The starting design is a nanobody, modelled against a Tir chaperone (CesT) family protein from Janthinobacterium.

Target sequence: MTVLVHTHPLVRQLENDLLPLFRAALPQLAASAPQVLASVFAFSSGTASAFQDYHFGISCLLGEMPDDQPEEVALLVSITGLDASALLSAKVVWGQPSGRVETQAELPAADLPALHAALPGLLAALRTAAQRGQPGV

Starting design: QVQLVESGGGLVQAGGSLRLSCGASGTTPGINIMGWYRQASGKQRELVASISYFRVTVYADSVKGRFTISRDNAKNTVYLQMNSLKPEDTAVYYCKARQKIGGTSTDYWGQGTQVTVSS

Computed backbone of the complex, before any changes:
């Protein structure tokens, strides 16, 4: 059974809680280094399974589109297993093809208080990664 | 290699809408930036809209507020919703995908789809 992602109670609560915080962080992220374009995003993803995962967060594009080949680093909040025991994760991660994780928090059973506690550190890590301009070692 | 196939072009009256799709097939891991360009007869190809892996978007000024780019990363597909079409939007629309593998970037282009907006 496929659950409509945007109607799931956890998705709605996370959007209500977090999107305003991410929008409020945009000016500081955009100012973190030259040529940073910061933006809030959300999307569903499906792989080889019938389940949908939900992803949202805030990204820093480090350079100009489309003519540059900019690196992109994001604070990515992911909800997997929406039709079962949802797993909530939050990480600072680089875009394709690297996919390198700067830092993460695993938040089983939709532990929203733990997510809120982790957010300041994750946002700081995103700012630091954007200032550095490339994946860490 | 990556192959791009556009669909959804056609003839539409001014004020109408079209939705373009472009699917990538082949060795698609590493596609990070996708976008739409257009070329009107006798003109240079111009950016219409582009979208990053995490959905950062850029639009040409002439289409802001009327066109919306979106993507489905699982399907490696990019979409362009075109509303309030004008005769000036008449062009061949090309899909572009940029793939980055091992530090090397390669741009792929579709064959193009014609959009004609009649007055």
């Amino acid at each position: 059974m496929t659950v409509l992602v945007h109607t799931h109670p956890l998705v709605r609560q996370l959007e209500n809680d977090l999107l305003p915080l991410f929008r409020a962080a945009l000016p500081q992220l955009a100012a973190s280094a030259p040529q940073v374009l910061a933006s809030v995003f959300a999307f569903s993803s499906g792989t080889a399974s019938a389940f949908q995962d939900y992803h949202f967060g805030i990204s820093c594009l480090l350079g100009e589109m489309p003519d540059d080949q900019p690196e992109e680093v994001a604070l990515l909040v992911s909800i997997t297993g929406l039709d079962a025991s949802a797993l909530l994760s939050a990480k600072v991660v680089w875009g394709q093809p690297s996919g390198r994780v700067e830092t993460q928090a695993e938040l089983p059973a939709a532990d929203l208080p733990a997510l809120h506690a982790a957010l300041p550190g994750l946002l700081a890590a995103l700012r630091t990664a954007a200032q550095r301009g490339q994946p860490g070692v | 290699q990556v192959q791009l196939v556009e669909s959804g072009g056609g003839l539409v009256q001014a004020g109408g809408s079209l939705r373009l799709s472009c699917g990538a097939s082949g060795t698609t891991p590493g596609i990070n930036i996708m976008g739409w360009y257009r070329q009107a007869s006798g003109k240079q190809r111009e950016l219409v809209a582009s979208i990053s892996y995490f959905r950062v978007t850029v639009y040409a000024d002439s289409v802001k507020g009327r066109f919306t780019i979106s993507r489905d990363n699982a399907k490696n597909t990019v979409y362009l919703q075109m509303n309030s079409l004008k005769p000036e939007d008449t062009a061949v629309y090309y899909c572009k995908a940029r793939q980055k593998i091992g530090g090397t970037s390669t741009d792929y282009w579709g064959q193009g789809t014609q959009v004609t907006v009649s007055s």

All structures and outcomes described here are a structural model's predictions, plausible but untested by experiment. Residues are numbered sequentially along each chain, not by an antibody numbering scheme.

The binder's CDR2 lies across the target's strands. Phe54 packs on target Phe41, Ser59, Glu72, Ala74 and Gly95, and both its backbone and Ser52 hydrogen-bond to target Glu72. Nearby, binder Arg55 rests on target Phe43, and binder Val56 on target Leu37 and Leu61. CDR3 meets an acidic target loop, where binder Arg98 hydrogen-bonds to the backbone and binder Lys100 forms a salt bridge with target Glu71.

Each trial mutates the parent sequence, meaning the best design so far, and is compared with it.

## Trial 1: Positions 30, 52 and 54

Gly30→Lys, Ser52→Asp and Phe54→Ile together score far below the parent sequence, which is kept. The model cannot place this variant confidently, so only the old contacts offer clues. Asp52 would set a negative charge beside target Glu72, and Ile54 lacks the flat ring that covered the strands. Gly30, in CDR1, only grazed target Gln96. Any of the three could be responsible.

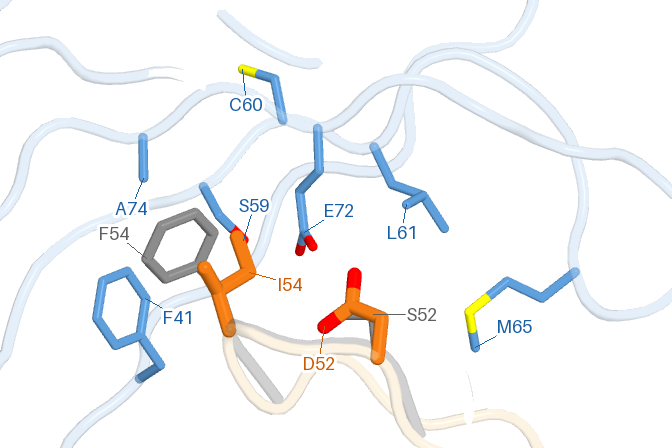
Phe54→Ile and Ser52→Asp, laid onto the earlier pose near target Phe41, Ser59 and Glu72, with old side chains in gray, new ones in orange and target residues in blue. In every panel, a dashed line is a polar contact in that particular model; the text follows the consensus of the predictions, so the two can differ.

## Trial 2: Position 55

Arg55→Met leaves predicted binding essentially unchanged. Arginine packed on target Phe43, and methionine reaches both Phe43 and Phe41. This suggests that the positive charge is dispensable beside these aromatic rings, though the added contact brings no clear gain. The parent sequence keeps Arg55.

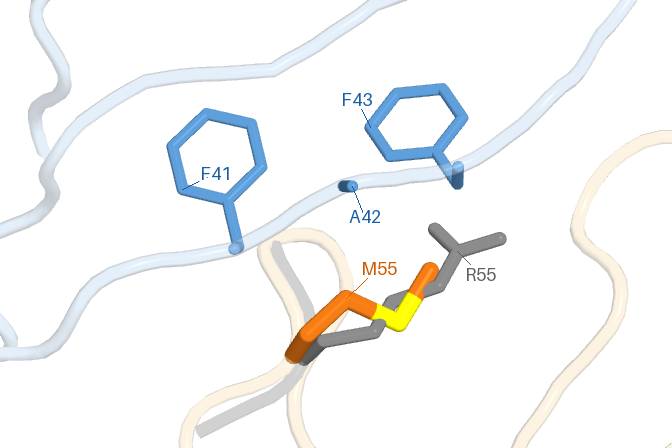
Arg55→Met beside target Phe41, Ala42 and Phe43.

## Trial 3: Positions 30, 52 and 54

Combining Gly30→Arg, Ser52→Gly and Phe54→Leu is predicted to impair binding severely, and the mutations are discarded. No reliable pose emerges. Gly52 has no hydroxyl to offer target Glu72, Leu54 is hydrophobic but not aromatic, and Arg30 adds bulk near target Gln96. Their effects cannot be separated here.

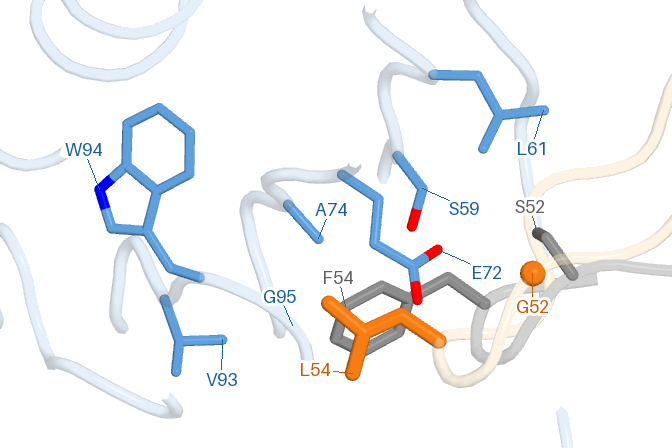
Phe54→Leu and Ser52→Gly near target Ser59, Leu61, Glu72 and Ala74.

## Trial 4: Position 29

With Pro29→Glu in CDR1, the design scores above the parent sequence and replaces it. Proline had no stable contact with the target, and glutamate merely brushes target Ser98, too little to explain the gain.

The larger changes lie elsewhere. The backbone of binder Gly30 now hydrogen-bonds to target Gln96, and binder Phe54 reaches target Leu76. Phe54 also gives up its backbone bond to target Glu72 and its packing on Gly95, while binder Ser105 loses a hydrogen bond to target Gln69. Proline restricts the backbone, so removing it may let CDR1 settle differently.

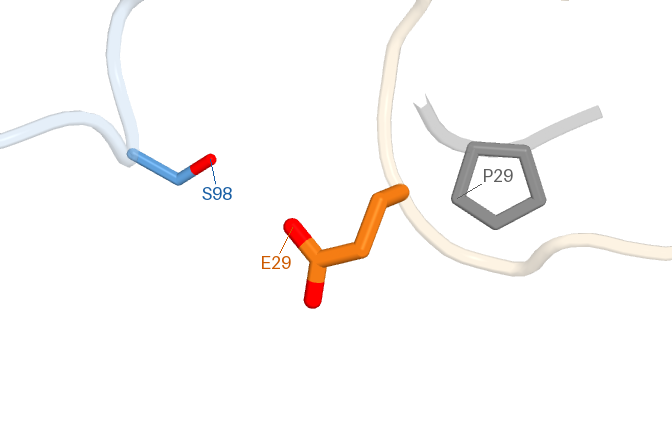
Pro29→Glu beside target Ser98.

## Trial 5: Position 54

Phe54→Trp is predicted to impair binding, so phenylalanine stays. The larger ring keeps most of the old partners, including target Phe41, Phe43 and Ala74. It gains target Val93 and Gly95 but loses Ser59 and Leu76, and new contacts from binder Ser50 and Arg98 do not compensate. The site seems able to hold tryptophan while matching the shape of phenylalanine better.

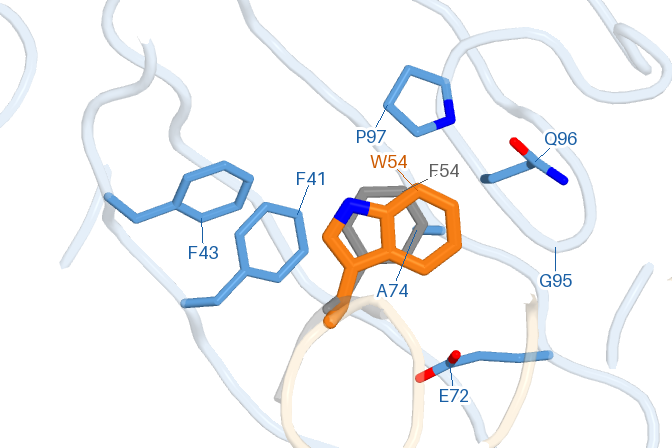
Phe54→Trp among target Phe41, Phe43, Glu72, Ala74 and Pro97.

## Trial 6: Positions 50, 54 and 55

A variant carrying Ser50→Ile, Phe54→His and Arg55→Trp scores far below the parent sequence and is dropped. Its placement on the target is uncertain. Histidine offers a smaller, more polar ring to a largely hydrophobic site, which is one plausible cause. Extra bulk could also matter, either at position 55 beside target Phe43 or at position 50, where serine scarcely reached target Met65.

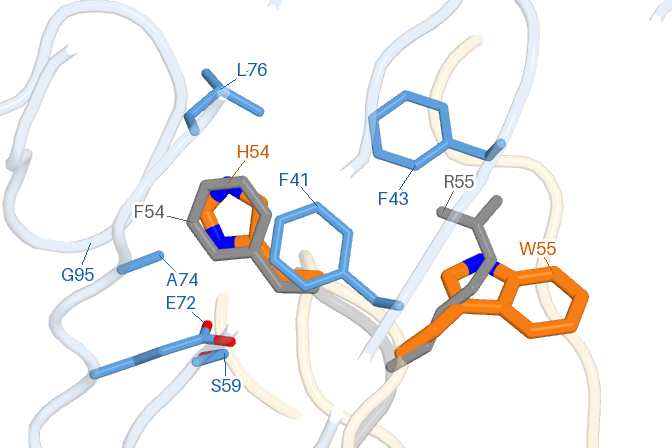
Phe54→His and Arg55→Trp near target Phe41, Phe43, Ala74 and Leu76.

## Trial 7: Position 52

On its own, Ser52→Gly scores about level with the parent sequence, which retains serine. The side-chain hydrogen bond to target Glu72 disappears, but the backbone of binder Phe54 bonds to that residue again. Binder Val56 also gains target Ser39, while framework Leu47 leaves target Pro66.

A hydrogen bond can apparently be expendable when a neighbor takes over its partner. This makes Gly52 an unlikely sole cause of the result in trial 3.

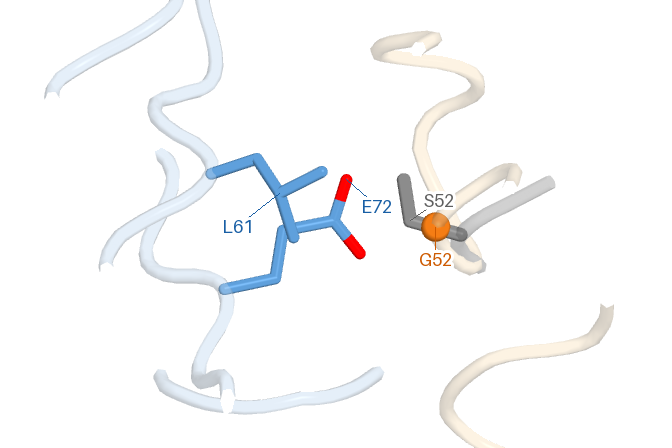
Ser52→Gly near target Leu61 and Glu72.

## Trial 8: Positions 30 and 105

Gly30→Asn paired with Ser105→Arg scores below the parent sequence, and neither is adopted. Asn30 hydrogen-bonds to target Gln96, as the glycine backbone already did. In CDR3, Ser105 had no lasting contact, whereas Arg105 packs on target Gln69 and bonds to its backbone. Meanwhile, binder Arg98 loses its bond to the backbone of target Asp68. The new contacts may largely replace old ones, but they do not clearly explain the decline.

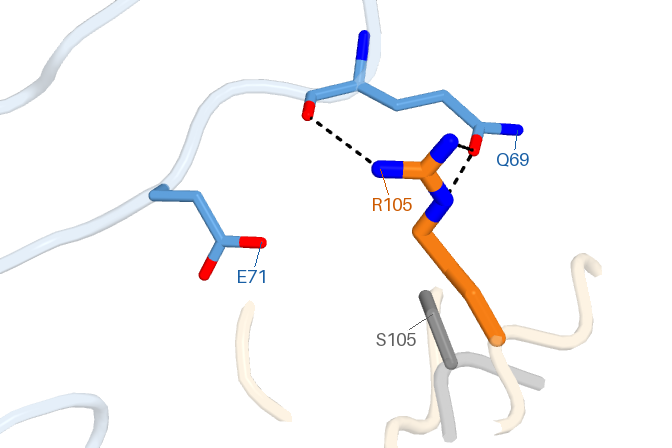
Ser105→Arg beside target Gln69 and Glu71.

## Trial 9: Positions 33 and 58

Together, Ile33→Lys and Val58→Ile are predicted to improve binding, and both enter the parent sequence. In CDR1, Ile33 packed on target Pro70, while Lys33 forms salt bridges with target Glu64 and Glu71. In CDR2, Val58 touched target Met65, while the larger Ile58 packs on target Leu37 and Leu61.

Around them, binder Val56 gains target Ser39 and Ser59, and binder Arg98 trades contacts with target Asp68 and Gln69 for a salt bridge to Glu64. Each mutation suits its surroundings, with positive charge facing acids and a hydrocarbon side chain facing leucines, so either or both may account for the gain.

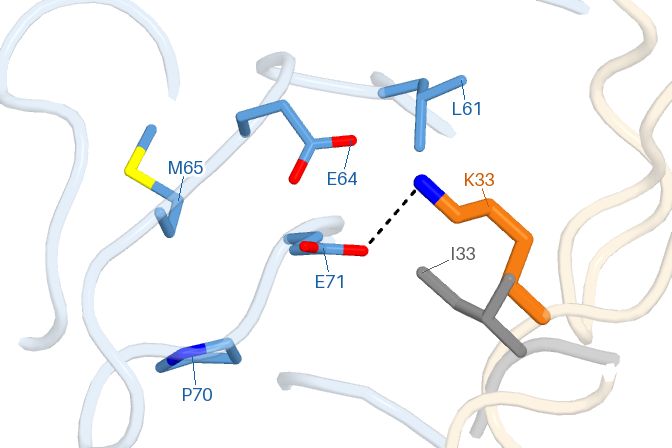
Ile33→Lys near target Glu64, Pro70 and Glu71.

## Trial 10: Positions 55, 56 and 105

Predicted binding is greatly impaired by Arg55→Val, Val56→Tyr and Ser105→Tyr, so the parent sequence stands. Val55 still packs on target Phe43. Tyr56 keeps target Leu37 and Leu61 but loses Ser39 and Ser59, and Tyr105 hydrogen-bonds to target Glu71, where serine had rested on Asp67.

The binder shifts, breaking both Lys33 salt bridges and the bond from the backbone of binder Tyr53 to target Glu72. One or both tyrosines may be too bulky for the earlier pose.

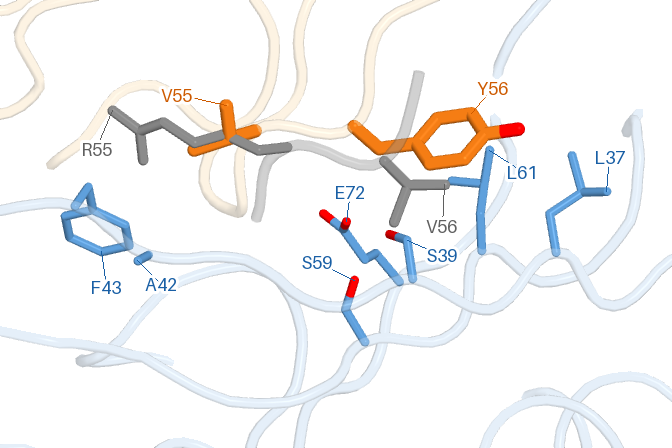
Val56→Tyr and Arg55→Val near target Leu37, Ser39, Phe43 and Leu61.

## Trial 11: Positions 30 and 98

Gly30→Gln with Arg98→Leu scores far below the parent sequence and is set aside. Gln30 makes only slight contact with target Gln96, where glycine had a backbone hydrogen bond. Leu98 packs on target Gln69 but cannot replace arginine's salt bridges to Glu64 and Glu71. The pose moves, and binder Lys33 also loses target Glu71. Removing positive charge from this acidic patch is a likely cost, although Gln30 may contribute too.

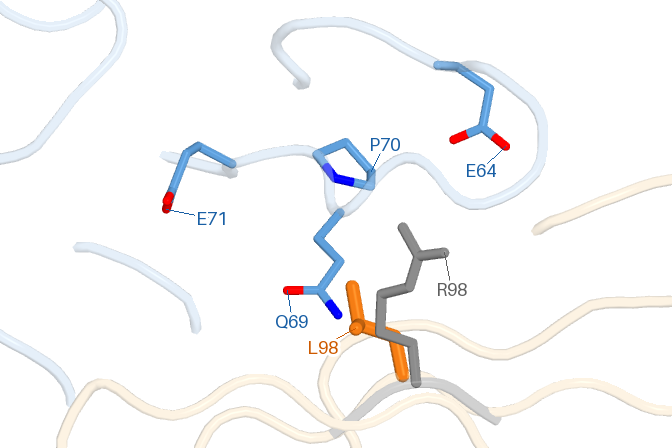
Arg98→Leu near target Glu64, Gln69 and Glu71.

## Trial 12: Position 32

The single mutation Asn32→Asp is predicted to impair binding sharply, and asparagine is retained. Asn32, in CDR1, lay in light contact with target Glu72, Gly95 and Gln96. Asp32 packs on Gly95, but the binder is displaced, losing both Lys33 salt bridges and the Tyr53 backbone bond to target Glu72.

The two side chains are nearly the same size, so the probable cause is the new negative charge near target Glu72. Even a lightly engaged position can have strict chemical requirements.

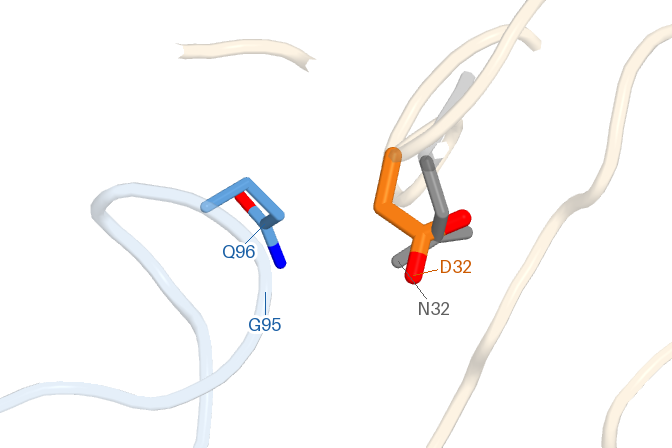
Asn32→Asp beside target Gly95 and Gln96.

## Trial 13: Position 54

Phe54→Ala scores far below the parent sequence, which is unchanged. Without the ring, the model finds no dependable pose. Phenylalanine had packed across target Phe41, Phe43, Ser59, Glu72, Ala74, Leu76, Gln96 and Pro97, a surface that a methyl group cannot cover. This isolated change marks Phe54 as an anchor, and suggests that replacing it contributed to trials 1, 3 and 6.

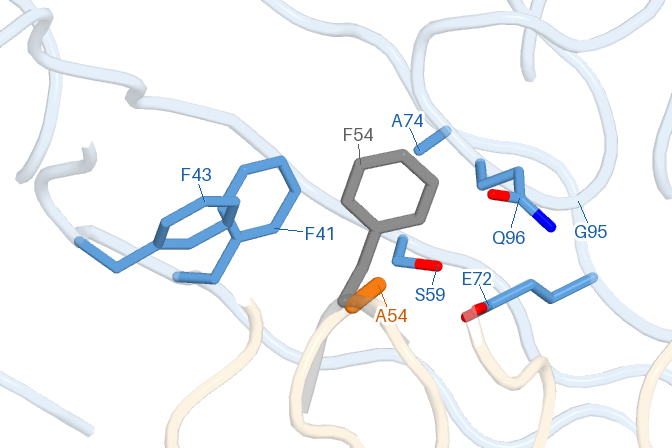
Phe54→Ala, laid onto the earlier pose among target Phe41, Phe43, Glu72 and Ala74.

## Trial 14: Positions 30 and 56

Gly30→Gln and Val56→Tyr bring a large predicted impairment of binding and are not carried forward. Gln30 packs on target Gln96 in place of the backbone hydrogen bond. Tyr56 gains target Ala38 but loses Ser59, while binder Phe54 loses target Ser59 and binder Ile58 loses target Leu37. Tyrosine may be crowding its neighbors off the strands. Both mutations have appeared in other low-scoring combinations, but neither has been tested alone.

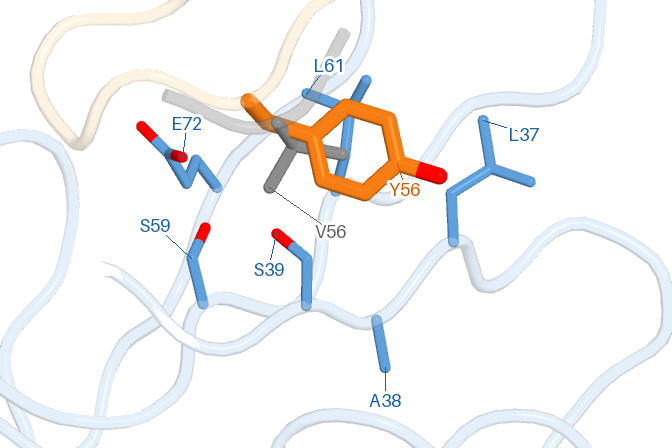
Val56→Tyr near target Leu37, Ala38, Ser39, Ser59 and Leu61.

## Trial 15: Positions 53 and 105

The pair Tyr53→Phe and Ser105→Tyr scores far below the parent sequence and is rejected. Phe53 keeps target Gln96 and Pro97 and adds Phe43, but the backbone bond to Glu72 is gone. Tyr105 hydrogen-bonds to target Glu71 and the backbone of Pro70.

Binder Lys33 loses both salt bridges, and binder Arg98 loses the one to target Glu64. As in trial 10, Tyr105 engages target Glu71 while Lys33 lets go, hinting at competition, though an effect of Phe53 cannot be excluded.

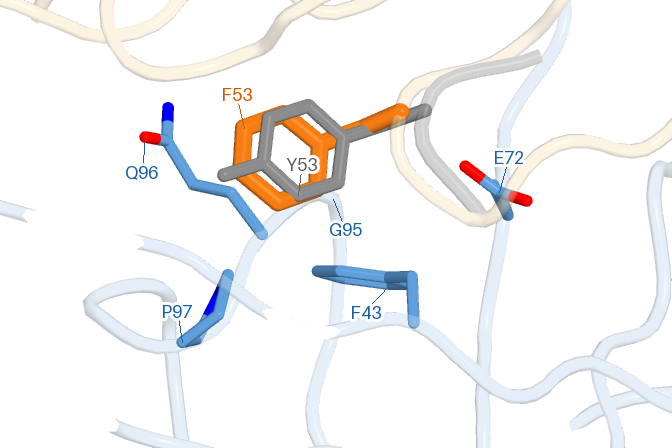
Tyr53→Phe near target Phe43, Glu72, Gln96 and Pro97.

## Trial 16: Positions 55, 100 and 105

Arg55→Phe, Lys100→Phe and Ser105→His are jointly predicted to improve binding, and all three are carried forward. Phe55 packs on target Phe41 as well as Phe43. Lys100 had been bonding to the backbone of target Pro66 and Gln69, whereas Phe100 lies against Asp68, Gln69 and Pro70. His105 keeps serine's packing on target Asp67, adds Glu71, pairs backbone to backbone with Asp67 and hydrogen-bonds to the backbone of Gln69.

Binder Asn32 gains a bond to the backbone of target Gly95. Binder Lys33 and Arg98 release target Glu64 but both hold Glu71. Closer packing on the loop may outweigh the lost bridges. Methionine made similar contacts at position 55 without benefit, yet no single mutation can be credited here.

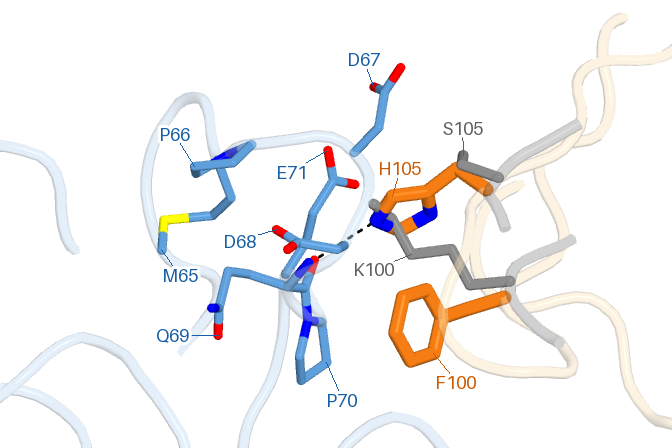
Lys100→Phe and Ser105→His along the target loop from Met65 to Glu71.

## What this target wants from a binder

The best design overall comes from trial 16. It carries Pro29→Glu, Ile33→Lys, Arg55→Phe, Val58→Ile, Lys100→Phe and Ser105→His, and scores far above the starting design with a confidently predicted interface.

Final design: QVQLVESGGGLVQAGGSLRLSCGASGTTEGINKMGWYRQASGKQRELVASISYFFVTIYADSVKGRFTISRDNAKNTVYLQMNSLKPEDTAVYYCKARQFIGGTHTDYWGQGTQVTVSS

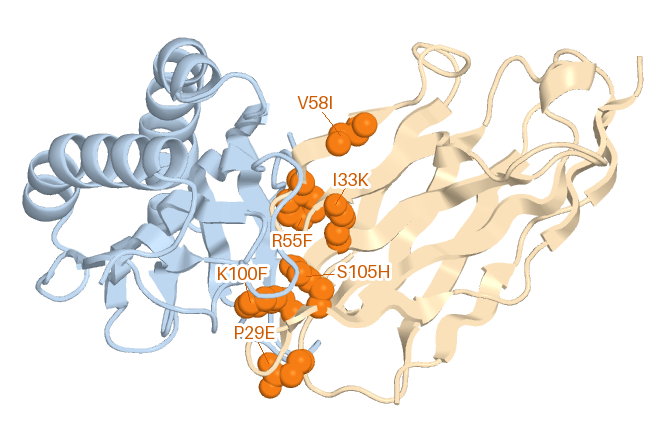
The final complex, with the target in pale blue, the binder in pale orange and side chains that differ from the start as orange spheres.

On the target's strands, the predictions favor a hydrophobic CDR2 anchored by phenylalanine at binder position 54. Alanine is far worse there, and even tryptophan scores lower. Compact, branched side chains at 56 and 58 suit target Leu37 and Leu61. Position 55 is more tolerant, provided it can pack on target Phe43, and position 52 accepts serine or glycine.

At the acidic loop, the predictions favor positive charges at binder positions 33 and 98, directed at target Glu71, with Phe100 and His105 lying along the loop. Near target Glu72, Gly95 and Gln96, they favor keeping the hydrogen bonds from binder Gly30, Asn32 and Tyr53, and prefer glutamate to proline at 29.

The clearest things to avoid are losing the Phe54 ring and placing a negative charge at 32. Larger residues at 30, tyrosine at 56 or 105, phenylalanine at 53 and leucine at 98 also look unfavorable, although they were tested only in combinations.